The target is a DUF2383 domain-containing protein from Chitinophaga, and the sequence used here may be one domain of it. Its binding site is a mostly helical surface, with a run of hydrophobic and aromatic side chains beside polar and charged ones.

Target sequence: MLQQEEKLVTLLSDLVKINNDRIEGYRQAKDATDDADVKALFQHMINESLKYVSDLNGQLKAQGAEAETDTTVSGKLYRTWMAIKTTFAGNDRYSLFSSCEYGEDAVQRAYADALSIDVSMPYSVRELIGNQQANLKEAHDTIKSYRDVVSQ

Starting minibinder, 89 residues: SREALFALMGKLVVEVVEVVQAGLPEEDEDLARAARRAEAAGFRDPAALRELRRETERHLRETPGLTFDEKEAAYFIIHLADFFLKLLQ

Here is the predicted structure of the unmutated complex.
């Protein structure tokens, strides 16, 4: 029983962290482009994850846990790498969208893991996570489509 | 410069390997050795990079109980190895 609560809290916290990573990653990407339409796309992605963080933290509070506000360590390191790569190798459109797709792939892994883990969770929580996953899959495919259009 | 990029890469990989192993009671010796070999070659040796990639994949496949962050750090190492392998072509 206590172990099941810890697993669910950890699962929800990890999903908040990956969404916070997504927010920070798209903020970084938005600053890296002058294209107003691409900035608007990236802002839309930020707004999606802000909503997901709010909903997931609501579930953490329902479990008696504190809201999660942090990002993953691996995400912080990836954003450091992005800054290094941009400084020394530049950041054309293909590279920019490829970096976003890397982040979207990590999000997909996080949600797949969350839905596959052997943990007791209320149906409403499972449905929330599944709905977020479906929307994030659409976002992933959109980013991949943008990358592929500029591919040589 | 490319030399500055490879130097910063070495420092970054060490930090990422530490994340991959953070929750383990013992260091994965094969992964740690592969990381050190790749770093010692300044990330300019394709054989060392392929070994790093291979040992990281083995670690993901064979290590039970990895946290989400540890798994993502391992995926990041694979990404970095692939990037530098392509750069060296």
């Amino acid at each position: 029983m206590l172990q099941q609560e810890e697993k669910l809290v950890t699962l929800l916290s990890d999903l908040v962290k990956i969404n916070n990573d997504r927010i920070e990653g798209y903020r970084q990407a938005k600053d890296a482009t002058d294209d107003a339409d691409v900035k608007a796309l990236f802002q839309h992605m930020i707004n999606e994850s802000l909503k997901y963080v709010s909903d997931l933290n609501g579930q953490l509070k329902a479990q008696g846990a504190e809201a999660e506000t942090d990002t993953t360590v691996s995400g912080k390191l990836y954003r450091t790498w992005m800054a290094i790569k941009t400084t020394f190798a530049g950041n054309d459109r293909y590279s920019l969208f490829s970096s976003c797709e890397y982040g979207e792939d990590a999000v997909q892994r996080a949600y797949a893991d969350a839905l596959s883990i052997d943990v007791s969770m209320p149906y409403s929580v499972r449905e929330l996570i599944g709905n977020q996953q479906a929307n994030l899959k659409e976002a992933h495919d959109t980013i991949k489509s943008y990358r592929d259009v500029v591919s040589q | 410069s490319r030399e500055a990029l490879f130097a910063l890469m070495g420092k970054l990989v060490v930090e990422v390997v530490e994340v991959v192993q953070a929750g383990l009671p013992e260091e994965d010796e094969d992964l740690a050795r592969a990381a050190r070999r790749a770093e010692a070659a300044g990330f300019r040796d394709p054989a060392a990079l392929r070994e790093l990639r291979r040992e990281t994949e083995r670690h993901l496949r064979e290590t039970p109980g990895l946290t989400f962050d540890e798994k993502e750090a391992a995926y990041f190492i694979i990404h970095l190895a692939d990037f530098f392998l392509k750069l060296l072509q």

Every structure, gain, loss and neutral result here is computed rather than measured.

The binder meets the target with two helices. Helix 1 lies along the target's Val73, Leu77, Trp81, Ile84 and Phe88. Helix 4 also covers Trp81, hydrogen-bonds around the target's Ser74, and forms salt bridges with its Arg109 and Asp113. Each step makes one or more replacements in the incumbent, the best design so far, and is judged against it.

What happens when E15F in helix 1 is paired with D69E in helix 4? Computed binding stays about level, and the starting design remains the incumbent. The binder's Glu15 rests against the target's Leu77, whereas Phe15 finds no lasting partner. Glu69 does what Asp69 does, touching the target's Thr72 and Val73 and hydrogen-bonding to Ser74 and the backbone of Val73 and Ser74. Elsewhere, the binder's His79 gains contacts while helix 1 loses some with the target's Ile84 and Phe88.

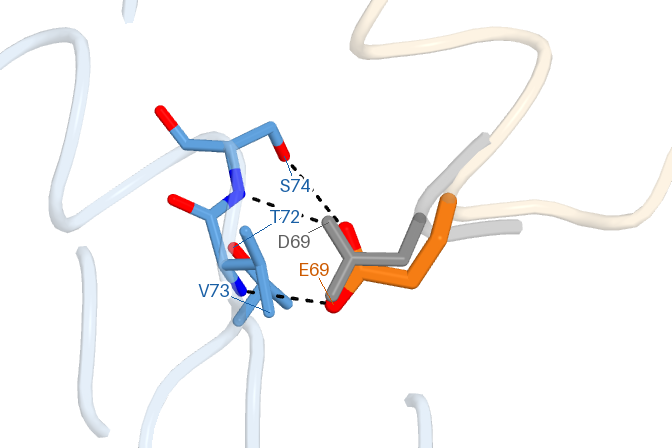
D69E is shown with the old side chain in gray, the new one in orange, and the target's Thr72, Val73 and Ser74 in blue. Here and below, any dashes link polar atoms that lie close in one sampled model; the text counts only contacts that most of the models share.

How does F83D, in helix 4, fare? It is predicted to be harmless, but is not carried forward. The binder's Phe83 lies against the target's Trp81 and Lys85. Asp83 still touches Trp81, adds a hydrogen bond to it and forms a salt bridge with Lys85, while the binder's Glu15 leaves the target's Leu77. The new polar bonds may only repay the cost of removing water from a carboxylate.

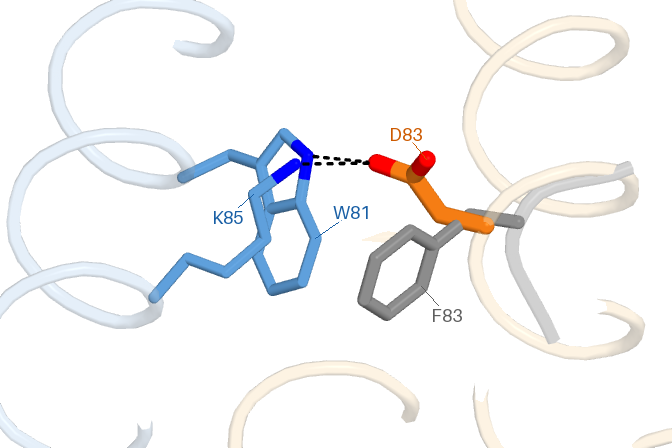
F83D is shown beside the target's Trp81 and Lys85.

What does D69F do? It brings a large predicted loss, and Asp69 stays. The new ring touches the target's Asp14 and Thr72 but cannot reproduce the hydrogen bonds to Val73 and Ser74. Those target residues sit at the start of a helix, where exposed backbone NH groups typically welcome a carboxylate, so removing their partner is a likely cause.

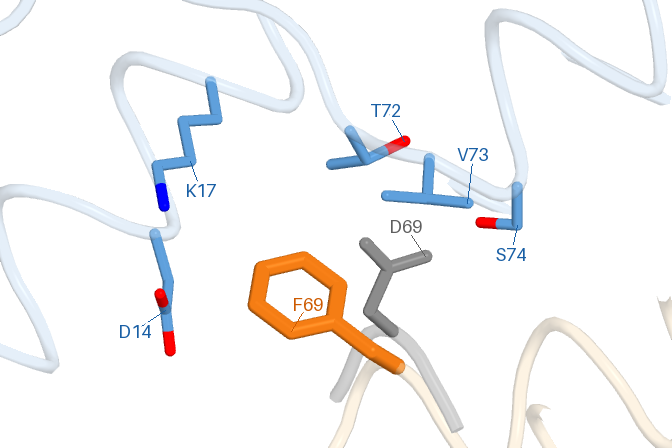
D69F is shown with the target's Asp14, Lys17, Thr72, Val73 and Ser74.

What follows from S1E, at the binder's N-terminus, together with F76Y in helix 4? Computed binding goes down sharply, and neither is kept. Position 1 only grazes the target's Phe88 in either form. Tyr76, like Phe76, sits among the target's Leu77, Tyr78 and Trp81, and it gains a hydrogen bond to the Leu77 backbone, but its own backbone no longer bonds to the target's Tyr102. The extra hydroxyl may fit poorly in this snug spot, although the step does not separate the replacements.

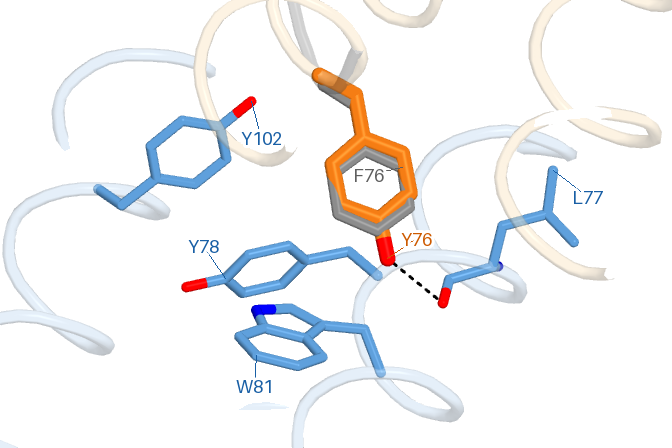
F76Y is shown among the target's Leu77, Tyr78, Trp81 and Tyr102.

How does the binder respond to L5E in helix 1 combined with F83E? The predicted effect is positive, and this variant becomes the incumbent. Glu5 leans on the target's Phe88 just as Leu5 does. Glu83 keeps the contact that Phe83 has with the target's Trp81 and gives up the one with Lys85. These contacts do not explain the gain, and this step alone cannot assign it to either replacement.

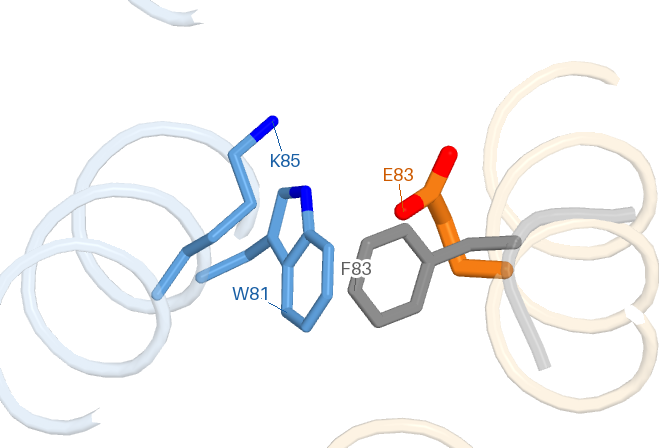
F83E is shown beside the target's Trp81 and Lys85.

What comes of shortening a helix 1 side chain with L12V? The predicted effect is neutral, so Leu12 stays. In the incumbent it reaches the target's Leu77, Thr80 and Trp81, while valine reaches only Trp81. The binder's Met9 picks up a contact with the target's Ile84, which may make up for the smaller hydrophobic surface.

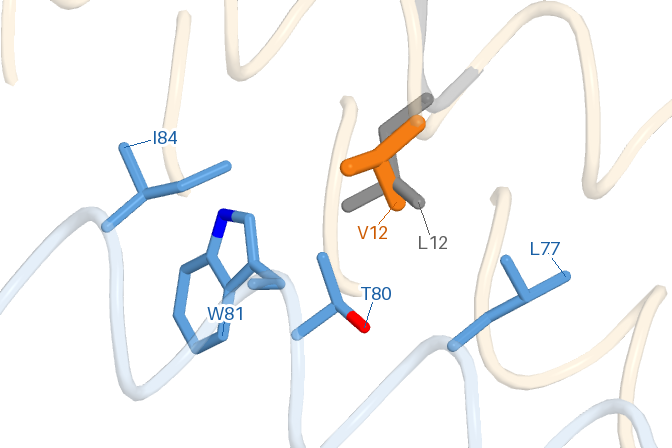
L12V is shown with the target's Leu77, Thr80, Trp81 and Ile84.

What is the effect of Y75F in helix 4? Computed binding is essentially unchanged, and the incumbent stands. Either ring lies against the target's Arg109, as aromatic groups often do with arginine. The tyrosine hydroxyl therefore seems to contribute little.

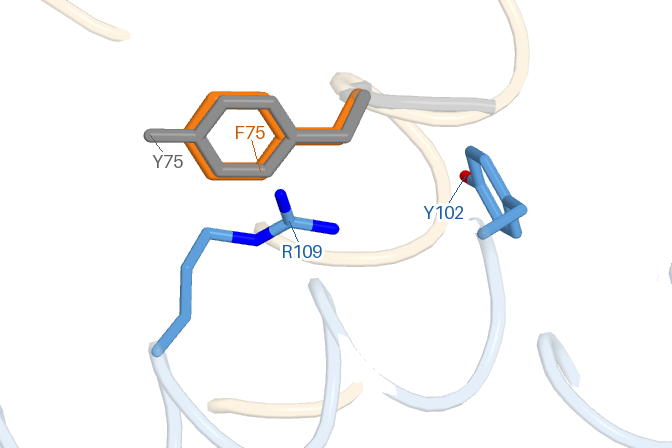
Y75F is shown near the target's Tyr102 and Arg109.

What happens with V16Y in helix 1 and L80K in helix 4 together? The variant is expected to be a much weaker binder and is set aside. In the incumbent, Val16 touches the target's Leu77 and Leu80 touches its Trp81. The variant cannot be placed reliably on the target, so its contacts are unknown. Added bulk and added charge could each disturb this hydrophobic patch.

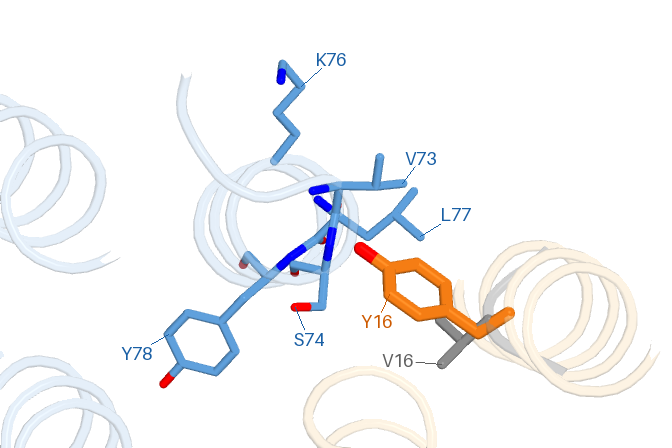
V16Y is shown with the variant laid onto the earlier design's pose, near the target's Val73, Ser74, Lys76, Leu77 and Tyr78.

How does D69T compare with the incumbent? Its predicted effect is strongly negative, and Asp69 is retained. Thr69 makes a backbone hydrogen bond to the target's Ser74, as does the binder's Ala73, but the aspartate's close fit against Thr72 and Val73 and its bond to the Val73 backbone are gone. A short, neutral side chain apparently cannot stand in for the carboxylate.

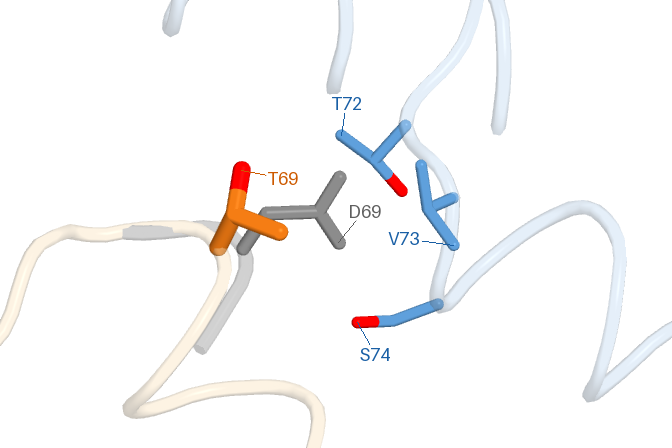
D69T is shown with the target's Thr72, Val73 and Ser74.

What does adding a hydroxyl to helix 4 through A73S do? There is no clear predicted gain or loss, and Ala73 stays. Alanine and serine both merely brush the target's Ser74, so the hydroxyl appears to find no useful partner across the interface.

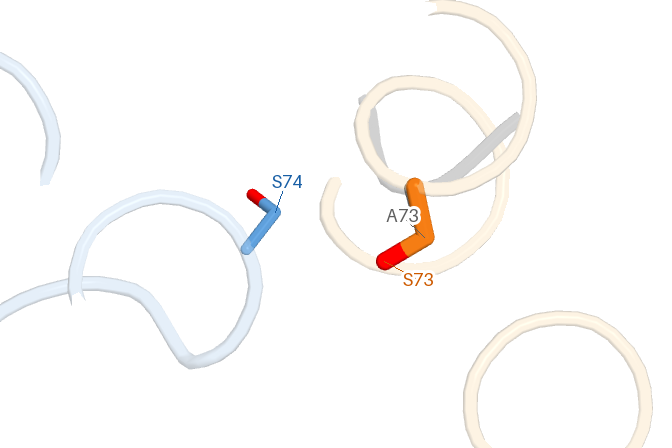
A73S is shown next to the target's Ser74.

What does V16Y do by itself? It is predicted to be very harmful and is dropped. Tyr16 keeps the valine's contact with the target's Leu77, and also touches Ser74 and hydrogen-bonds to its backbone. Meanwhile the binder's Leu12 loses Leu77. The large ring plausibly crowds the helices, at a cost that a new hydrogen bond does not cover. This replacement could account for the earlier loss alongside L80K, leaving the lysine's effect unknown.

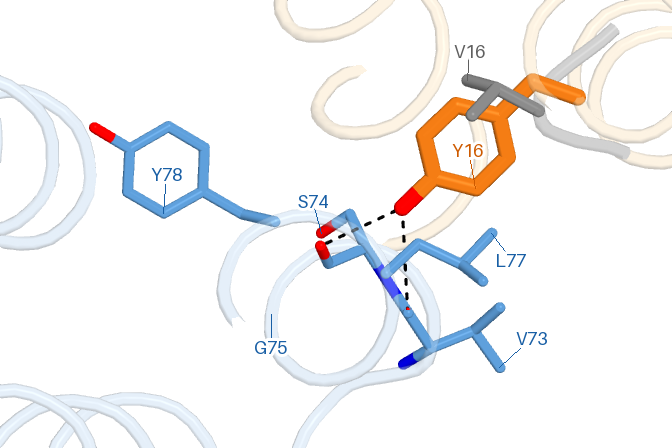
V16Y is shown with the target's Val73, Ser74, Gly75, Leu77 and Tyr78.

What happens when E5L returns position 5 to leucine? Computed binding goes up, giving a new incumbent. Both side chains touch the target's Phe88, but a hydrocarbon is probably a better neighbour for that ring than a carboxylate. The incumbent now differs from the start only by F83E, so the earlier predicted gain can be credited to Glu83.

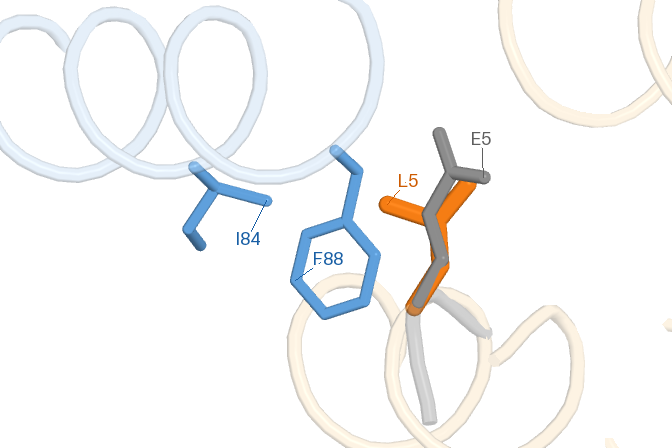
E5L is shown beside the target's Ile84 and Phe88.

How does Y75F behave in this incumbent? It is again predicted to be harmless, with no gain to carry forward. Phenylalanine takes over the tyrosine's contact with the target's Arg109, supporting the view that the hydroxyl is dispensable.

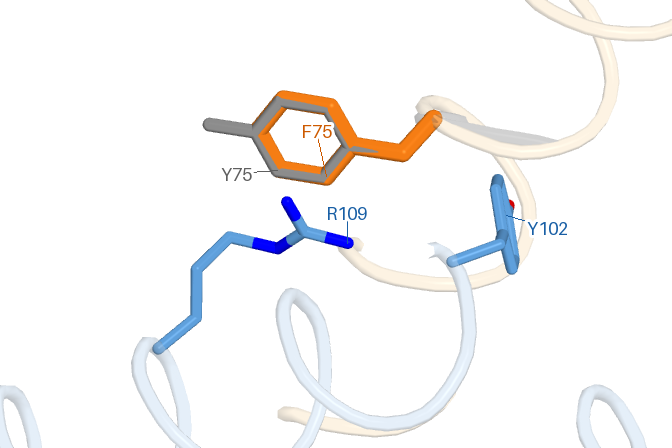
Y75F is shown with the target's Tyr102 and Arg109.

What is the result of V16A? It gives a predicted gain and joins the incumbent. Val16 presses against the target's Leu77, while Ala16 hardly reaches it, and the binder's Leu12 also loses touch with Leu77. Lost contacts do not themselves explain a gain. However, alanine ranks above valine and valine far above tyrosine, which suggests that a small side chain here lets the helices settle more comfortably.

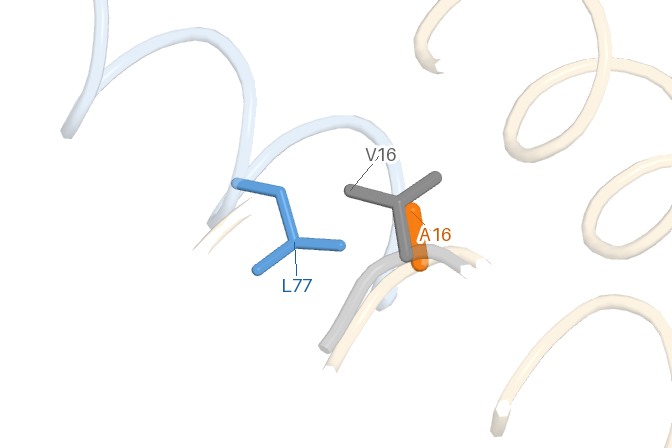
V16A is shown next to the target's Leu77.

How do E15P and L80F fare as a pair? The predicted effect is negative, and the incumbent is unchanged. Pro15 still touches the target's Leu77, but Phe80 has no stable contact to replace that of Leu80 with the target's Trp81. Among other shifts, the binder's Asp69 loses its contact with the target's Thr72 and its bond to the Val73 backbone. Proline may distort helix 1, or the ring may fit badly at position 80; the pair leaves this open.

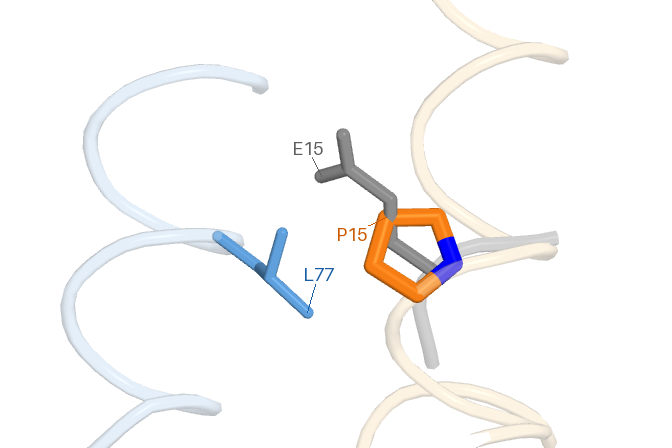
E15P is shown next to the target's Leu77.

What about Y75Q together with L80A, both in helix 4? Computed binding holds about steady, and neither is adopted. Gln75 still lies along the target's Arg109, and Ala80 still touches its Trp81. The binder's Met9 gains the target's Ile84 and Lys85, its Leu12 trades Ile84 for Leu77, and its His79 loses a hydrogen bond to Trp81. The interface seems able to adjust around these smaller side chains.

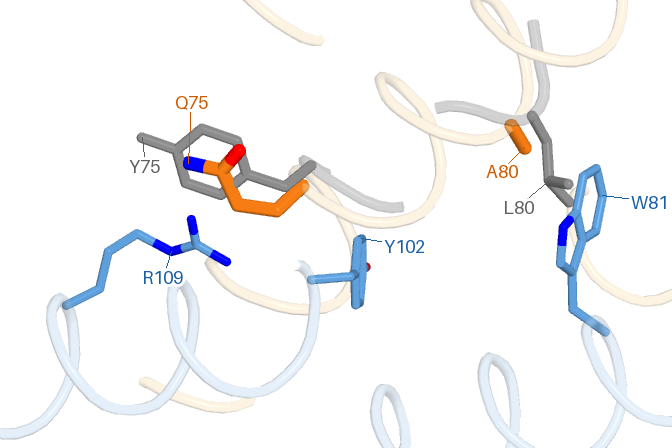
Y75Q and L80A are shown with the target's Trp81, Tyr102 and Arg109.

What does L12R do to the design? The variant is expected to be a weaker binder, so Leu12 stays. Leucine here touches the target's Thr80, Trp81 and Ile84. Arginine keeps Thr80 and Ile84 but loses Trp81, and the hydrogen bond from the binder's His79 to Trp81 disappears too. Since valine keeps Trp81 and is tolerated, hydrophobic cover for that ring is probably what this position supplies.

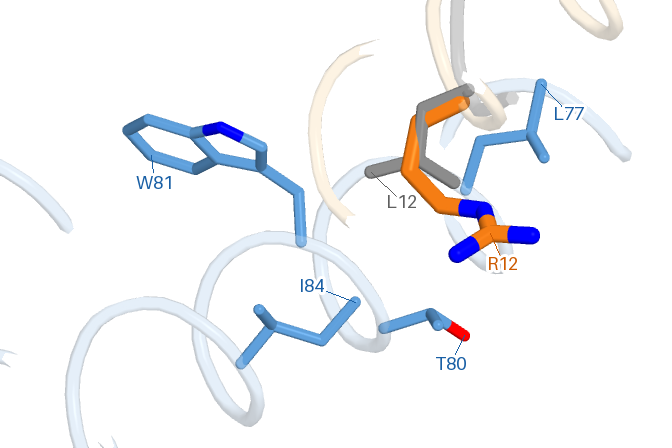
L12R is shown with the target's Leu77, Thr80, Trp81 and Ile84.

The best design overall carries V16A and F83E, with position 5 back at leucine. It is predicted to bind far better than the start, and its interface is modelled with confidence.

Final sequence: SREALFALMGKLVVEAVEVVQAGLPEEDEDLARAARRAEAAGFRDPAALRELRRETERHLRETPGLTFDEKEAAYFIIHLADEFLKLLQ

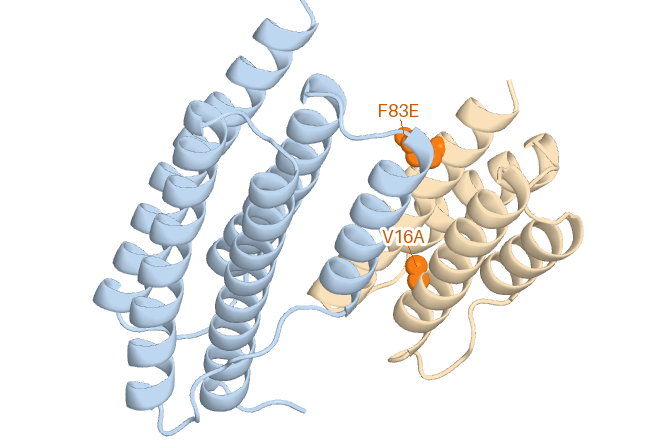
The whole final complex is shown with the target in pale blue, the binder in pale orange, and the side chains changed by V16A and F83E as orange spheres.

Against this target, the predictions favor a hydrophobic face anchored by a well-placed carboxylate. Binder position 69 should be acidic, to hydrogen-bond with the target's Val73 and Ser74. Aspartate serves and glutamate appears tolerated, whereas phenylalanine and threonine bring large predicted losses. The binder's Phe76 is best left among the target's Leu77, Tyr78 and Trp81, although the evidence against tyrosine comes from a paired replacement. On helix 1, the predictions favor leucine over glutamate at position 5 against the target's Phe88, leucine or valine over arginine at 12 against its Trp81, and a small residue at 16 near its Leu77, where tyrosine should be avoided.

At binder position 83, glutamate is favored over phenylalanine and aspartate, for reasons the contacts leave unclear. Position 75 accepts tyrosine or phenylalanine against the target's Arg109, and glutamine there is tolerated together with alanine at 80. Proline at 15 and lysine or phenylalanine at 80 call for caution, though none is tested alone. The salt bridges from the binder's Lys71 and Glu72 to the target's Asp113 and Arg109 remain in the final model, as does the packing of the binder's Leu8 and Phe68, but their contributions are untested. Above all, the predictions favor side chains that fit the available space, since an added hydrogen bond or salt bridge does not by itself raise computed binding.